Student: The target is a cupin from Bacteroidota, possibly one domain of the full protein, and the binder is an antibody Fv with a heavy chain (HC) and a light chain (LC).
The target's sequence is: MESYELNEPGFFPFLIRDGWQVAKLNYIAEQHINNIQKIEVHQQTDEVFVLLKGSAVLIIADLQNEKPLFKIKSMQPLSVYNIPKGTWHNIAMEEGSEVLIVEKSNTHLHDVDYFELAPKDITNLKGEFFKS
The starting design, which is our first template, is: VH: QVQLTESGPGLVAPSQSLSITCTVSGFSLTSFAVHWVRQPPGKGLEWLVVISDSGSTSYNSALKSRLSISKDNSKSQVFLKMNSLQTDDTAMYYCARHNGGLYWGQGTTLTVSS VL: DIELTQSPATLSVTPGDSVSLSCRASQSVDKMLHWYQQKSHESPRLLIKYASTLASGIPSRFSGSGSGTDFTLSINSVETEDFGMYFCQQGYSEEFTFGGGTKLEIK

Backbone model:
Amino acid sequence: MESYELNEPGFFPFLIRDGWQVAKLNYIAEQHINNIQKIEVHQQTDEVFVLLKGSAVLIIADLQNEKPLFKIKSMQPLSVYNIPKGTWHNIAMEEGSEVLIVEKSNTHLHDVDYFELAPKDITNLKGEFFKS
Amino acid sequence: QVQLTESGPGLVAPSQSLSITCTVSGFSLTSFAVHWVRQPPGKGLEWLVVISDSGSTSYNSALKSRLSISKDNSKSQVFLKMNSLQTDDTAMYYCARHNGGLYWGQGTTLTVSS
Amino acid sequence: DIELTQSPATLSVTPGDSVSLSCRASQSVDKMLHWYQQKSHESPRLLIKYASTLASGIPSRFSGSGSGTDFTLSINSVETEDFGMYFCQQGYSEEFTFGGGTKLEIK
């Protein structure tokens, strides 16, 4: 039996096996809504998110002609969220938040595409984020 | 604008070691993976190694014992080292930013000759 | 290792012709297949990613198709600046591999 205690900020794939991995994402300033600069996509893996502690919001984008249209989902504790392969996404986190992530192993080495957000895109994202 | 610029020693004797630096601008090494790829004169492309945004690495298995990669995020630099150079390591060496496909630097020539 | 076989090795054409370049993979790479152009004394330039998505700034006369093992790069009405080498690359496995290239040259 193995146990892991992972308290350092940022993304840490702590269990890597043939075909799958489990990672912990602890709050880091780059994941704050005010600091999000890009969205990402994986073509070969779904990405499962579980909120373990604090507050986080999943960001989904429909990217057409280099113009992202955002949808957001506030995460609930104990809920499991799956981002299907081919879906542009990110996660906005509040300080102290912790998230568990399950996906195919080593996708960050060979299966990732990023889209850097223009200032107008960031304004639109924050507009969606702060709606009631 | 995204730029990658390779710099290295140019000429190296057999059995010595190579050290090449990739200096990047227009993006952060904490946001994108960087690869090294080489091209011998008049030949095709051979992938060597990657370092991810988080610092994870993967190597061409045929060359793994002679390669190492590291980076300095604050200096926007990626470092390739290759030991035990032979004449068939003569090539153009490129670094490239991974974003779906590869976005290439201008390359630097390494010649391994006595 | 996933081998990529490009054909033909050389293609001689007149500007204005339309051409197709083939890349075949030894096993399925889904759509994880990218195309690069390399002109003489230049570094490779990304043309097509994910089999069919045109990279930013690439002229629309370039297009890509295929999935699995068979892929095609098409150039509609070749221009003089298009002559050079074309490489495919698979991104399906952790170890990237490239095809041997097709040389597009003036007839």
Residues are numbered sequentially along each chain as shown. How does this design sit on the target?

Tutor: First, a caution: the structures and the binding effects we discuss all come from computation, and none has been measured. In the model, HC lies against a target strand running through D113, Y114 and E116. F32 in CDR-H1 packs on Y114 and E116, and the backbone of S31 hydrogen-bonds to K38. In CDR-H3, H98 packs on H110, the side chain of N99 hydrogen-bonds to the backbone of Y114, and G100 pairs backbone to backbone with V112. LC covers neighboring loops. Its K49 forms a salt bridge with target D113, Y50 packs on Q43 and D113, and M32 and Y92 sit near Q43 and Q44. E94 hydrogen-bonds to N106, while F96 packs on H110.

Student: Take H98D on HC, in CDR-H3. Does this replacement compromise binding?

Tutor: Yes, the prediction is a large loss, so the template stays as it is. H98 packs on target H110, and the model cannot place D98 with any confidence. The new side chain is smaller and negatively charged, and target residues D111 and D113 are close by. Repulsion between like charges is a plausible reason.

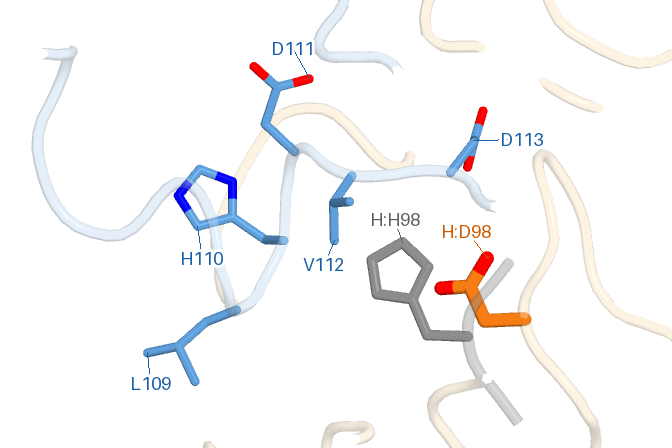
H98D on HC, with the old side chain in gray, the new one in orange, and target residues L109, H110, D111, V112 and D113 in blue. The close-ups each come from a single predicted structure, whose polar contacts are dashed; the text counts only contacts that most of the models share.

Student: Now E94N on LC, in CDR-L3. Beneficial, detrimental or neutral?

Tutor: Detrimental, by a plain margin in the predictions, and the template is unchanged. E94 hydrogen-bonds to target N106 and packs on it. With asparagine there, the modelled position is no longer reliable. Asparagine is polar but uncharged, so the missing negative charge may be what hurts, although asparagine is also shorter. This variant alone can't separate the two.

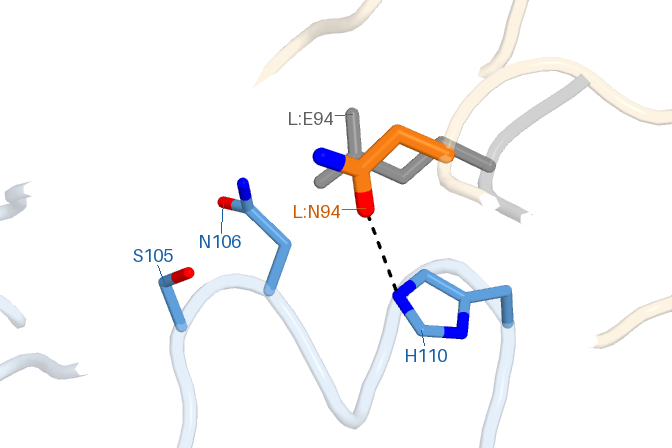
E94N on LC, shown with target residues S105, N106 and H110.

Student: Next is S52D on HC, in CDR-H2. Is this variant likely to gain or lose affinity for the target?

Tutor: Likely to gain affinity, by a plain predicted margin, so D52 joins the template. S52 makes only marginal contact with target H108 and L109, whereas D52 packs on both. Its neighbor D53 also picks up a hydrogen bond to H108. A negative charge near a histidine can be favorable, which may be part of the benefit.

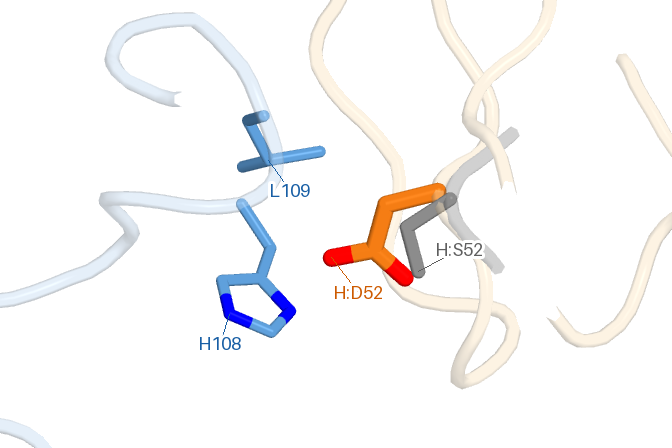
S52D on HC, shown with target residues H108 and L109.

Student: With D52 in place, we return to LC position 94. Does E94D weaken binding?

Tutor: No, predicted binding looks unaffected, and E94 stays in the template. In the current model E94 hydrogen-bonds to target N106 and packs on H110. D94 hydrogen-bonds to H110 instead. On HC, D52 loses its packing on H108 and D53 loses its hydrogen bond there, yet the ranking holds. Aspartate is about as short as asparagine but keeps the negative charge, so beside E94N this suggests that charge matters more than length.

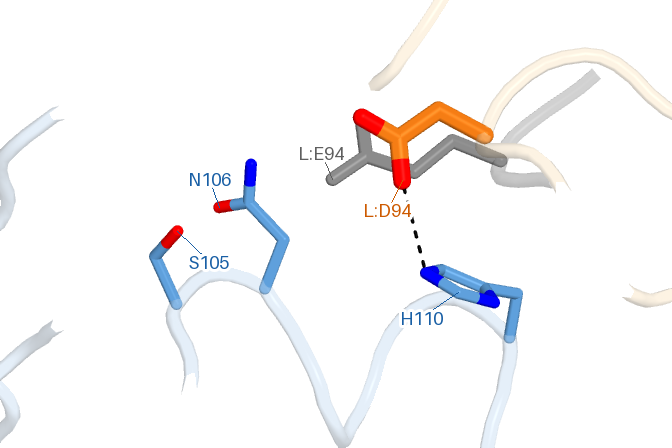
E94D on LC, shown with target residues S105, N106 and H110.

Student: Consider G91Y on LC, also in CDR-L3. Does it leave the binder better or worse than the template?

Tutor: Worse, by a plain predicted margin, so G91 stays. The glycine only grazes target Q44 and H110. Y91 gains a backbone hydrogen bond to H110, and there are gains elsewhere: HC S31 bonds to K38 through its backbone, and LC Y50 hydrogen-bonds to Q43. Against that, HC D53 loses its bond to H108 and Y50 no longer packs on D113. The contact list is mixed and doesn't settle the matter, but the sheer bulk of tyrosine in place of glycine may disturb the fit.

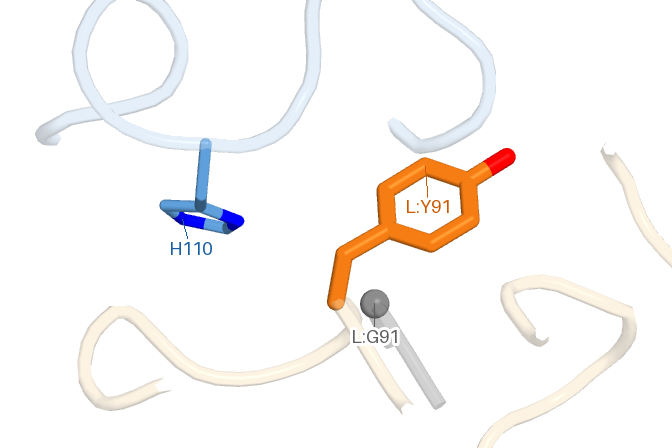
G91Y on LC, shown with target residue H110.

Student: What about G100V on HC, in CDR-H3? Does it compromise binding?

Tutor: Yes, severely, according to the predictions, and the template keeps its glycine. G100 works entirely through its backbone, pairing with the backbone of target V112 and hydrogen-bonding to D113. Once valine is there, the model gives no dependable placement. Glycine has no side chain, so the likeliest problem is that valine's added bulk doesn't fit where the two chains run this close.

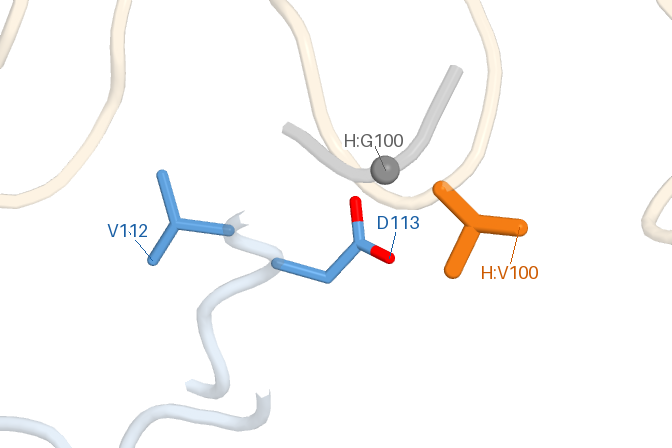
G100V on HC, shown with target residues V112 and D113.

Student: Then T57V on HC, toward the end of CDR-H2. Which label fits: beneficial, detrimental or neutral?

Tutor: Neutral, as predicted, so T57 remains. Threonine makes only glancing contact with target L109, and valine does the same. The two side chains are similar in size, and the hydroxyl that valine lacks seems to do little for binding here.

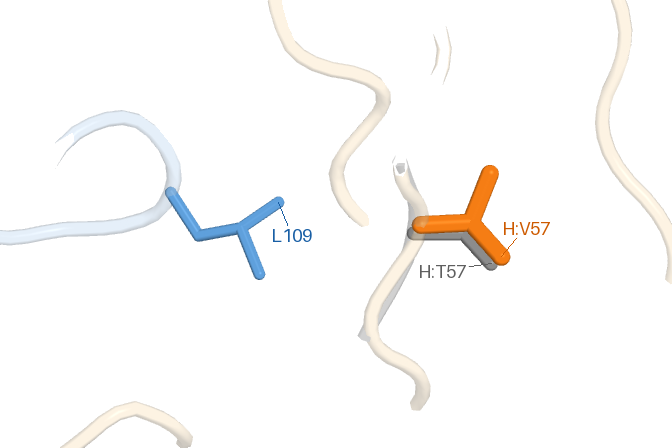
T57V on HC, shown with target residue L109.

Student: Back to LC position 91, this time with G91R. Is affinity likely to rise or fall?

Tutor: Likely to fall, and the predicted drop is large. The template still carries G91. The glycine's light contact with target Q44 and H110 gives way to an arginine that the model can't settle. Tyrosine also loses at this position, so two large side chains of different character both do badly. That points to size as the shared problem, though it doesn't explain why arginine fares worse.

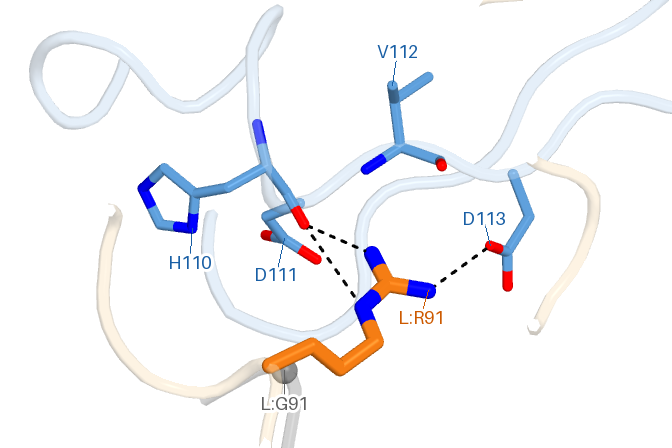
G91R on LC, shown with target residues H110, D111, V112 and D113.

Student: Does F32M on HC, in CDR-H1, weaken binding?

Tutor: No, the predictions show about equal binding, and F32 is kept. Phenylalanine packs on target Y114, and so does methionine. The neighboring S31 also gains a backbone hydrogen bond to Y114, without any visible change in rank. Both side chains are sizable and hydrophobic, which may be all that this contact requires.

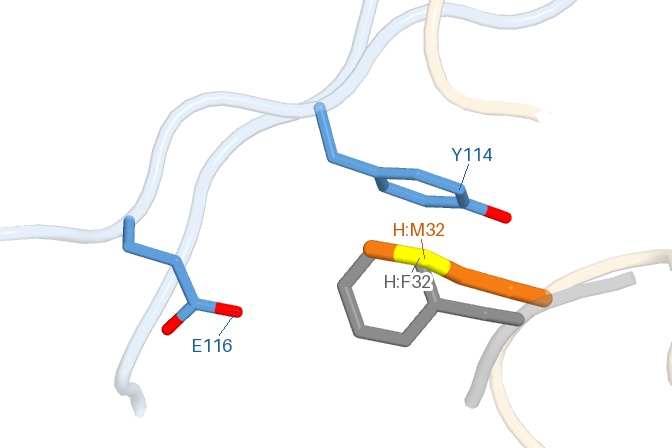
F32M on HC, shown with target residues Y114 and E116.

Student: On LC, Y92F in CDR-L3 removes a hydroxyl. Is that variant better or worse than the template?

Tutor: Neither; the two are predicted to bind about equally, and Y92 stays. Residue 92 holds target Q44 through a backbone hydrogen bond, which phenylalanine keeps. HC D53 loses its hydrogen bond to H108, but the rank doesn't move. The tyrosine hydroxyl appears dispensable, presumably because the backbone makes the key contact.

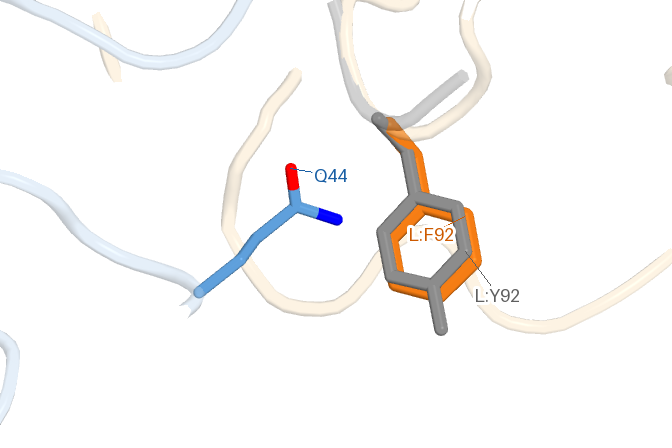
Y92F on LC, shown with target residue Q44.

Student: Now V50F on HC, at the start of CDR-H2. Does the larger side chain compromise binding?

Tutor: Yes, with a large predicted loss, so V50 is retained. Valine just reaches target L109, and its phenylalanine replacement has no trustworthy position in the model. Both are hydrophobic, so the difference in size is the more likely culprit.

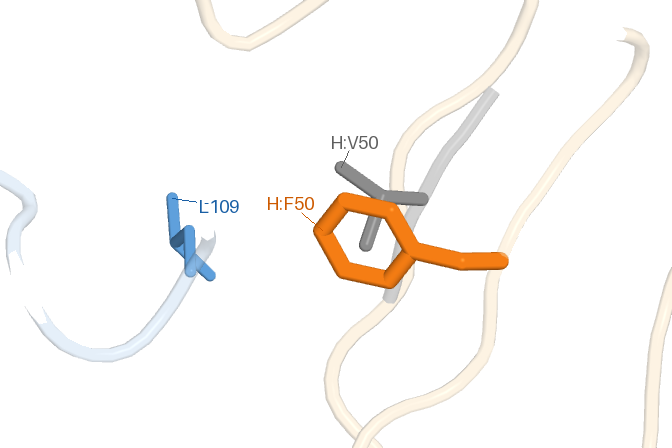
V50F on HC, shown with target residue L109.

Student: HC position 100 comes up again with G100I. Beneficial, detrimental or neutral?

Tutor: Detrimental, and again the predicted loss is large. The template keeps G100, with its backbone hydrogen bonds to target V112 and D113. Isoleucine, like valine, leaves the model without a clear pose at this position. Both add a branched, bulky side chain where glycine has none, so the two results together support a lack of room.

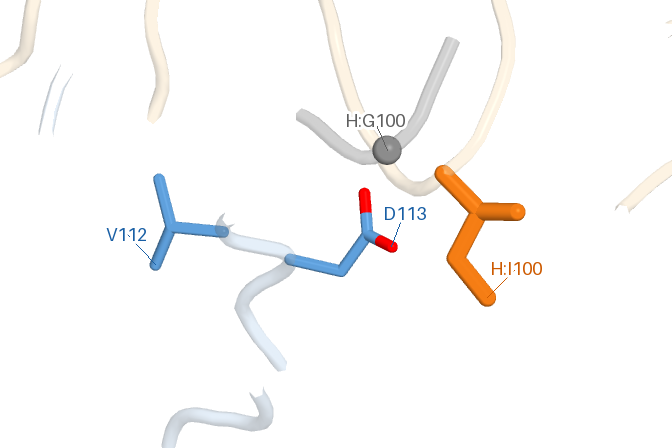
G100I on HC, shown with target residues V112 and D113.

Student: How about S58A on HC, at the far end of CDR-H2? Should we expect affinity to rise or fall?

Tutor: Likely neither; predicted affinity holds, and S58 stays. Serine and alanine both make only slight contact with target L109. HC D53 drops its hydrogen bond to H108, again without a change in rank. The serine hydroxyl seems to contribute little, in keeping with a position at the edge of the contact.

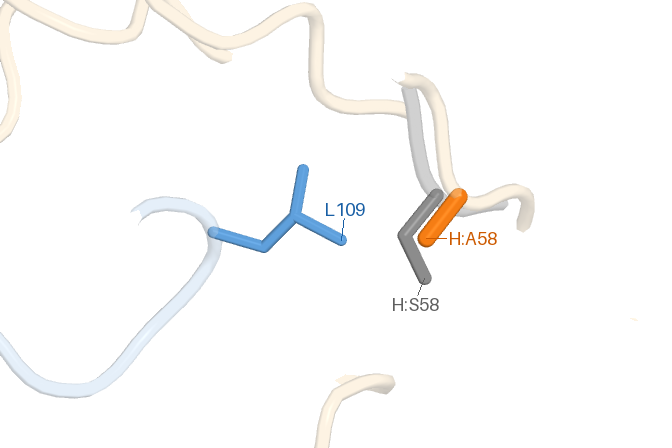
S58A on HC, shown with target residue L109.

Student: Does F96L on LC, in CDR-L3, weaken binding?

Tutor: No, binding is predicted to be about the same, and the template keeps F96. Phenylalanine packs on target H110, while leucine makes no lasting contact with the target. Meanwhile the side chain of HC H98 gains a hydrogen bond to the backbone of H110. That new bond may offset the lost packing, though the contacts can't prove it.

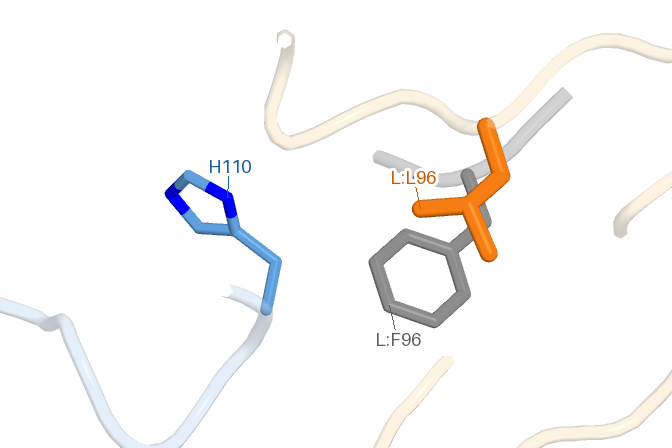
F96L on LC, shown with target residue H110.

Student: K49H on LC changes a framework residue. Does that make the binder better or worse than the template?

Tutor: Much worse, by prediction, so K49 remains. The lysine forms a salt bridge with target D113, and H49 has no stable contact with the target. Other contacts shift too. LC Y50 now hydrogen-bonds to D113, HC F32 packs on E116, and HC D53 bonds to Y114 rather than H108. But D52 no longer packs on H108, and G100 loses its backbone pairing with V112. Histidine is shorter than lysine and often uncharged, so losing the salt bridge is a reasonable main suspect.

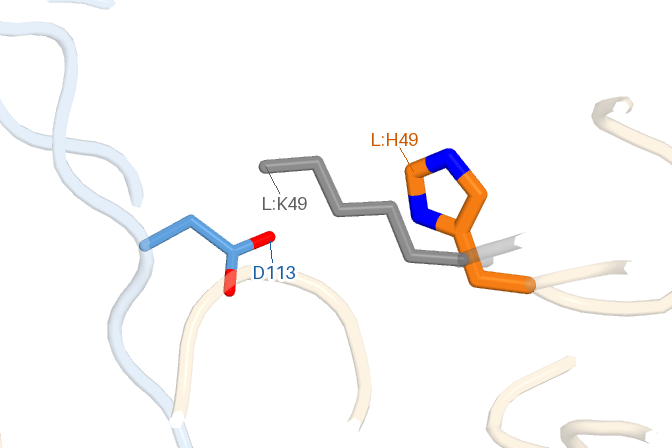
K49H on LC, shown with target residue D113.

Student: D53E on HC, in CDR-H2, keeps the charge but lengthens the side chain. Does it compromise binding?

Tutor: No, it strengthens binding by a plain margin in the predictions, so E53 joins D52 in the template. D53 hydrogen-bonds to target H108, whereas E53 bonds to Y114. HC F32 also gains packing on E116, while D52 gives up its packing on H108. The extra length of glutamate may help it make the contact with Y114.

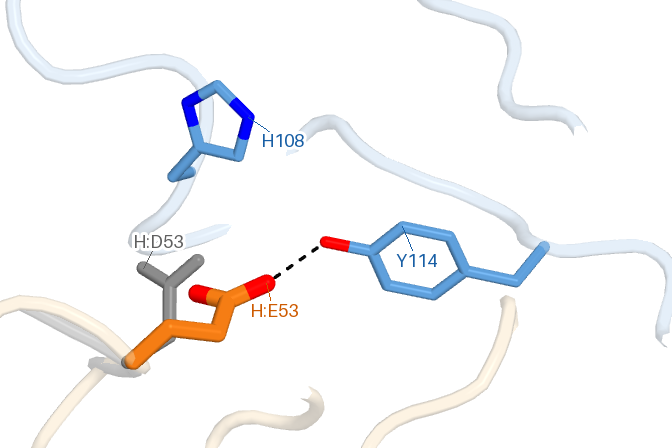
D53E on HC, shown with target residues H108 and Y114.

Student: Next to it sits S54Y on HC, also in CDR-H2. Beneficial, detrimental or neutral?

Tutor: Beneficial, again by a plain predicted margin, and Y54 enters the template. S54 has no consistent contact with the target, but Y54 packs on F11 and H108. A large aromatic side chain can cover other aromatic rings in a way that a small serine cannot, which is a likely reason for the gain.

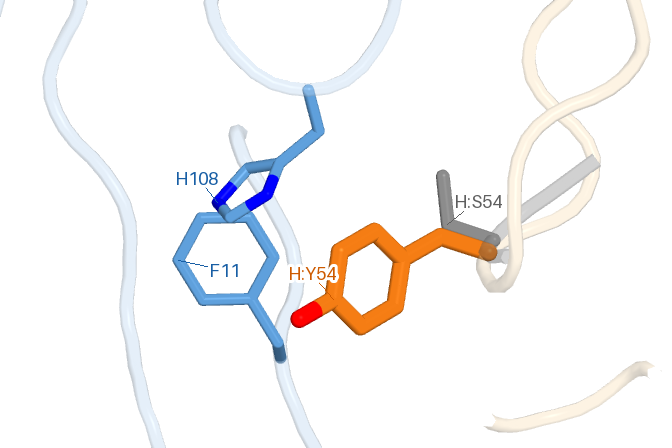
S54Y on HC, shown with target residues F11 and H108.

Student: So which design stands as the overall best?

Tutor: It is the template that now carries S52D, D53E and S54Y, all on HC. It is predicted to bind far better than the starting design.
The final sequence is: VH: QVQLTESGPGLVAPSQSLSITCTVSGFSLTSFAVHWVRQPPGKGLEWLVVIDEYGSTSYNSALKSRLSISKDNSKSQVFLKMNSLQTDDTAMYYCARHNGGLYWGQGTTLTVSS VL: DIELTQSPATLSVTPGDSVSLSCRASQSVDKMLHWYQQKSHESPRLLIKYASTLASGIPSRFSGSGSGTDFTLSINSVETEDFGMYFCQQGYSEEFTFGGGTKLEIK
In its model, D52 packs on target L109, E53 hydrogen-bonds to Y114, and Y54 packs on F11 and H108. The contacts from CDR-H3 and LC that anchor the starting design are still present.

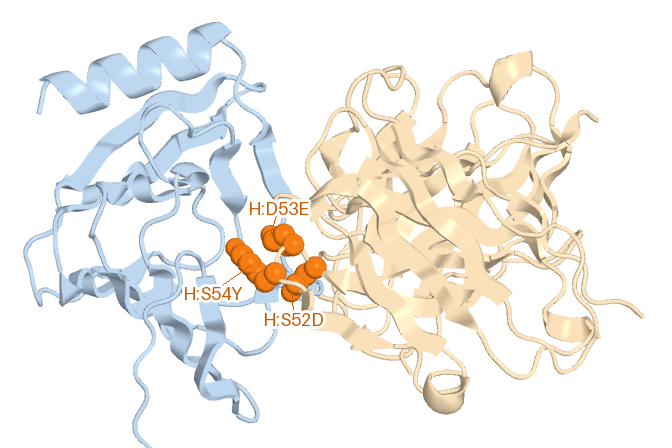
The whole final complex, with the target in pale blue, the binder in pale orange, and the side chains that differ from the start as orange spheres.

Student: What does this target want from a binder, then?

Tutor: The predictions favor close backbone pairing on the strand side, so keep glycine at HC 100, where valine and isoleucine both fail. Keep H98 rather than aspartate, since added negative charge near D111 and D113 looks risky. On LC, keep a lysine at 49 to meet D113, because histidine is a poor substitute. Position 94 favors a negative charge: glutamate and aspartate rank alike, and asparagine falls behind.

Avoid bulk at LC 91 and HC 50, where every larger side chain tried does worse. HC 32 accepts phenylalanine or methionine, so a sizable hydrophobic group seems sufficient. LC 92 and 96 tolerate phenylalanine and leucine respectively, and HC 57 and 58 are insensitive to the small changes tried.

The gains come from three neighbors in CDR-H2: an acidic residue at 52, a longer acidic one at 53 and an aromatic at 54, facing H108, L109, Y114 and F11. Each is tested with only one replacement, on top of the earlier ones, so how much each would give alone remains open. The hydrogen bond from position 53 to H108 is also a weak guide, since it disappears in several variants whose predicted rank doesn't change.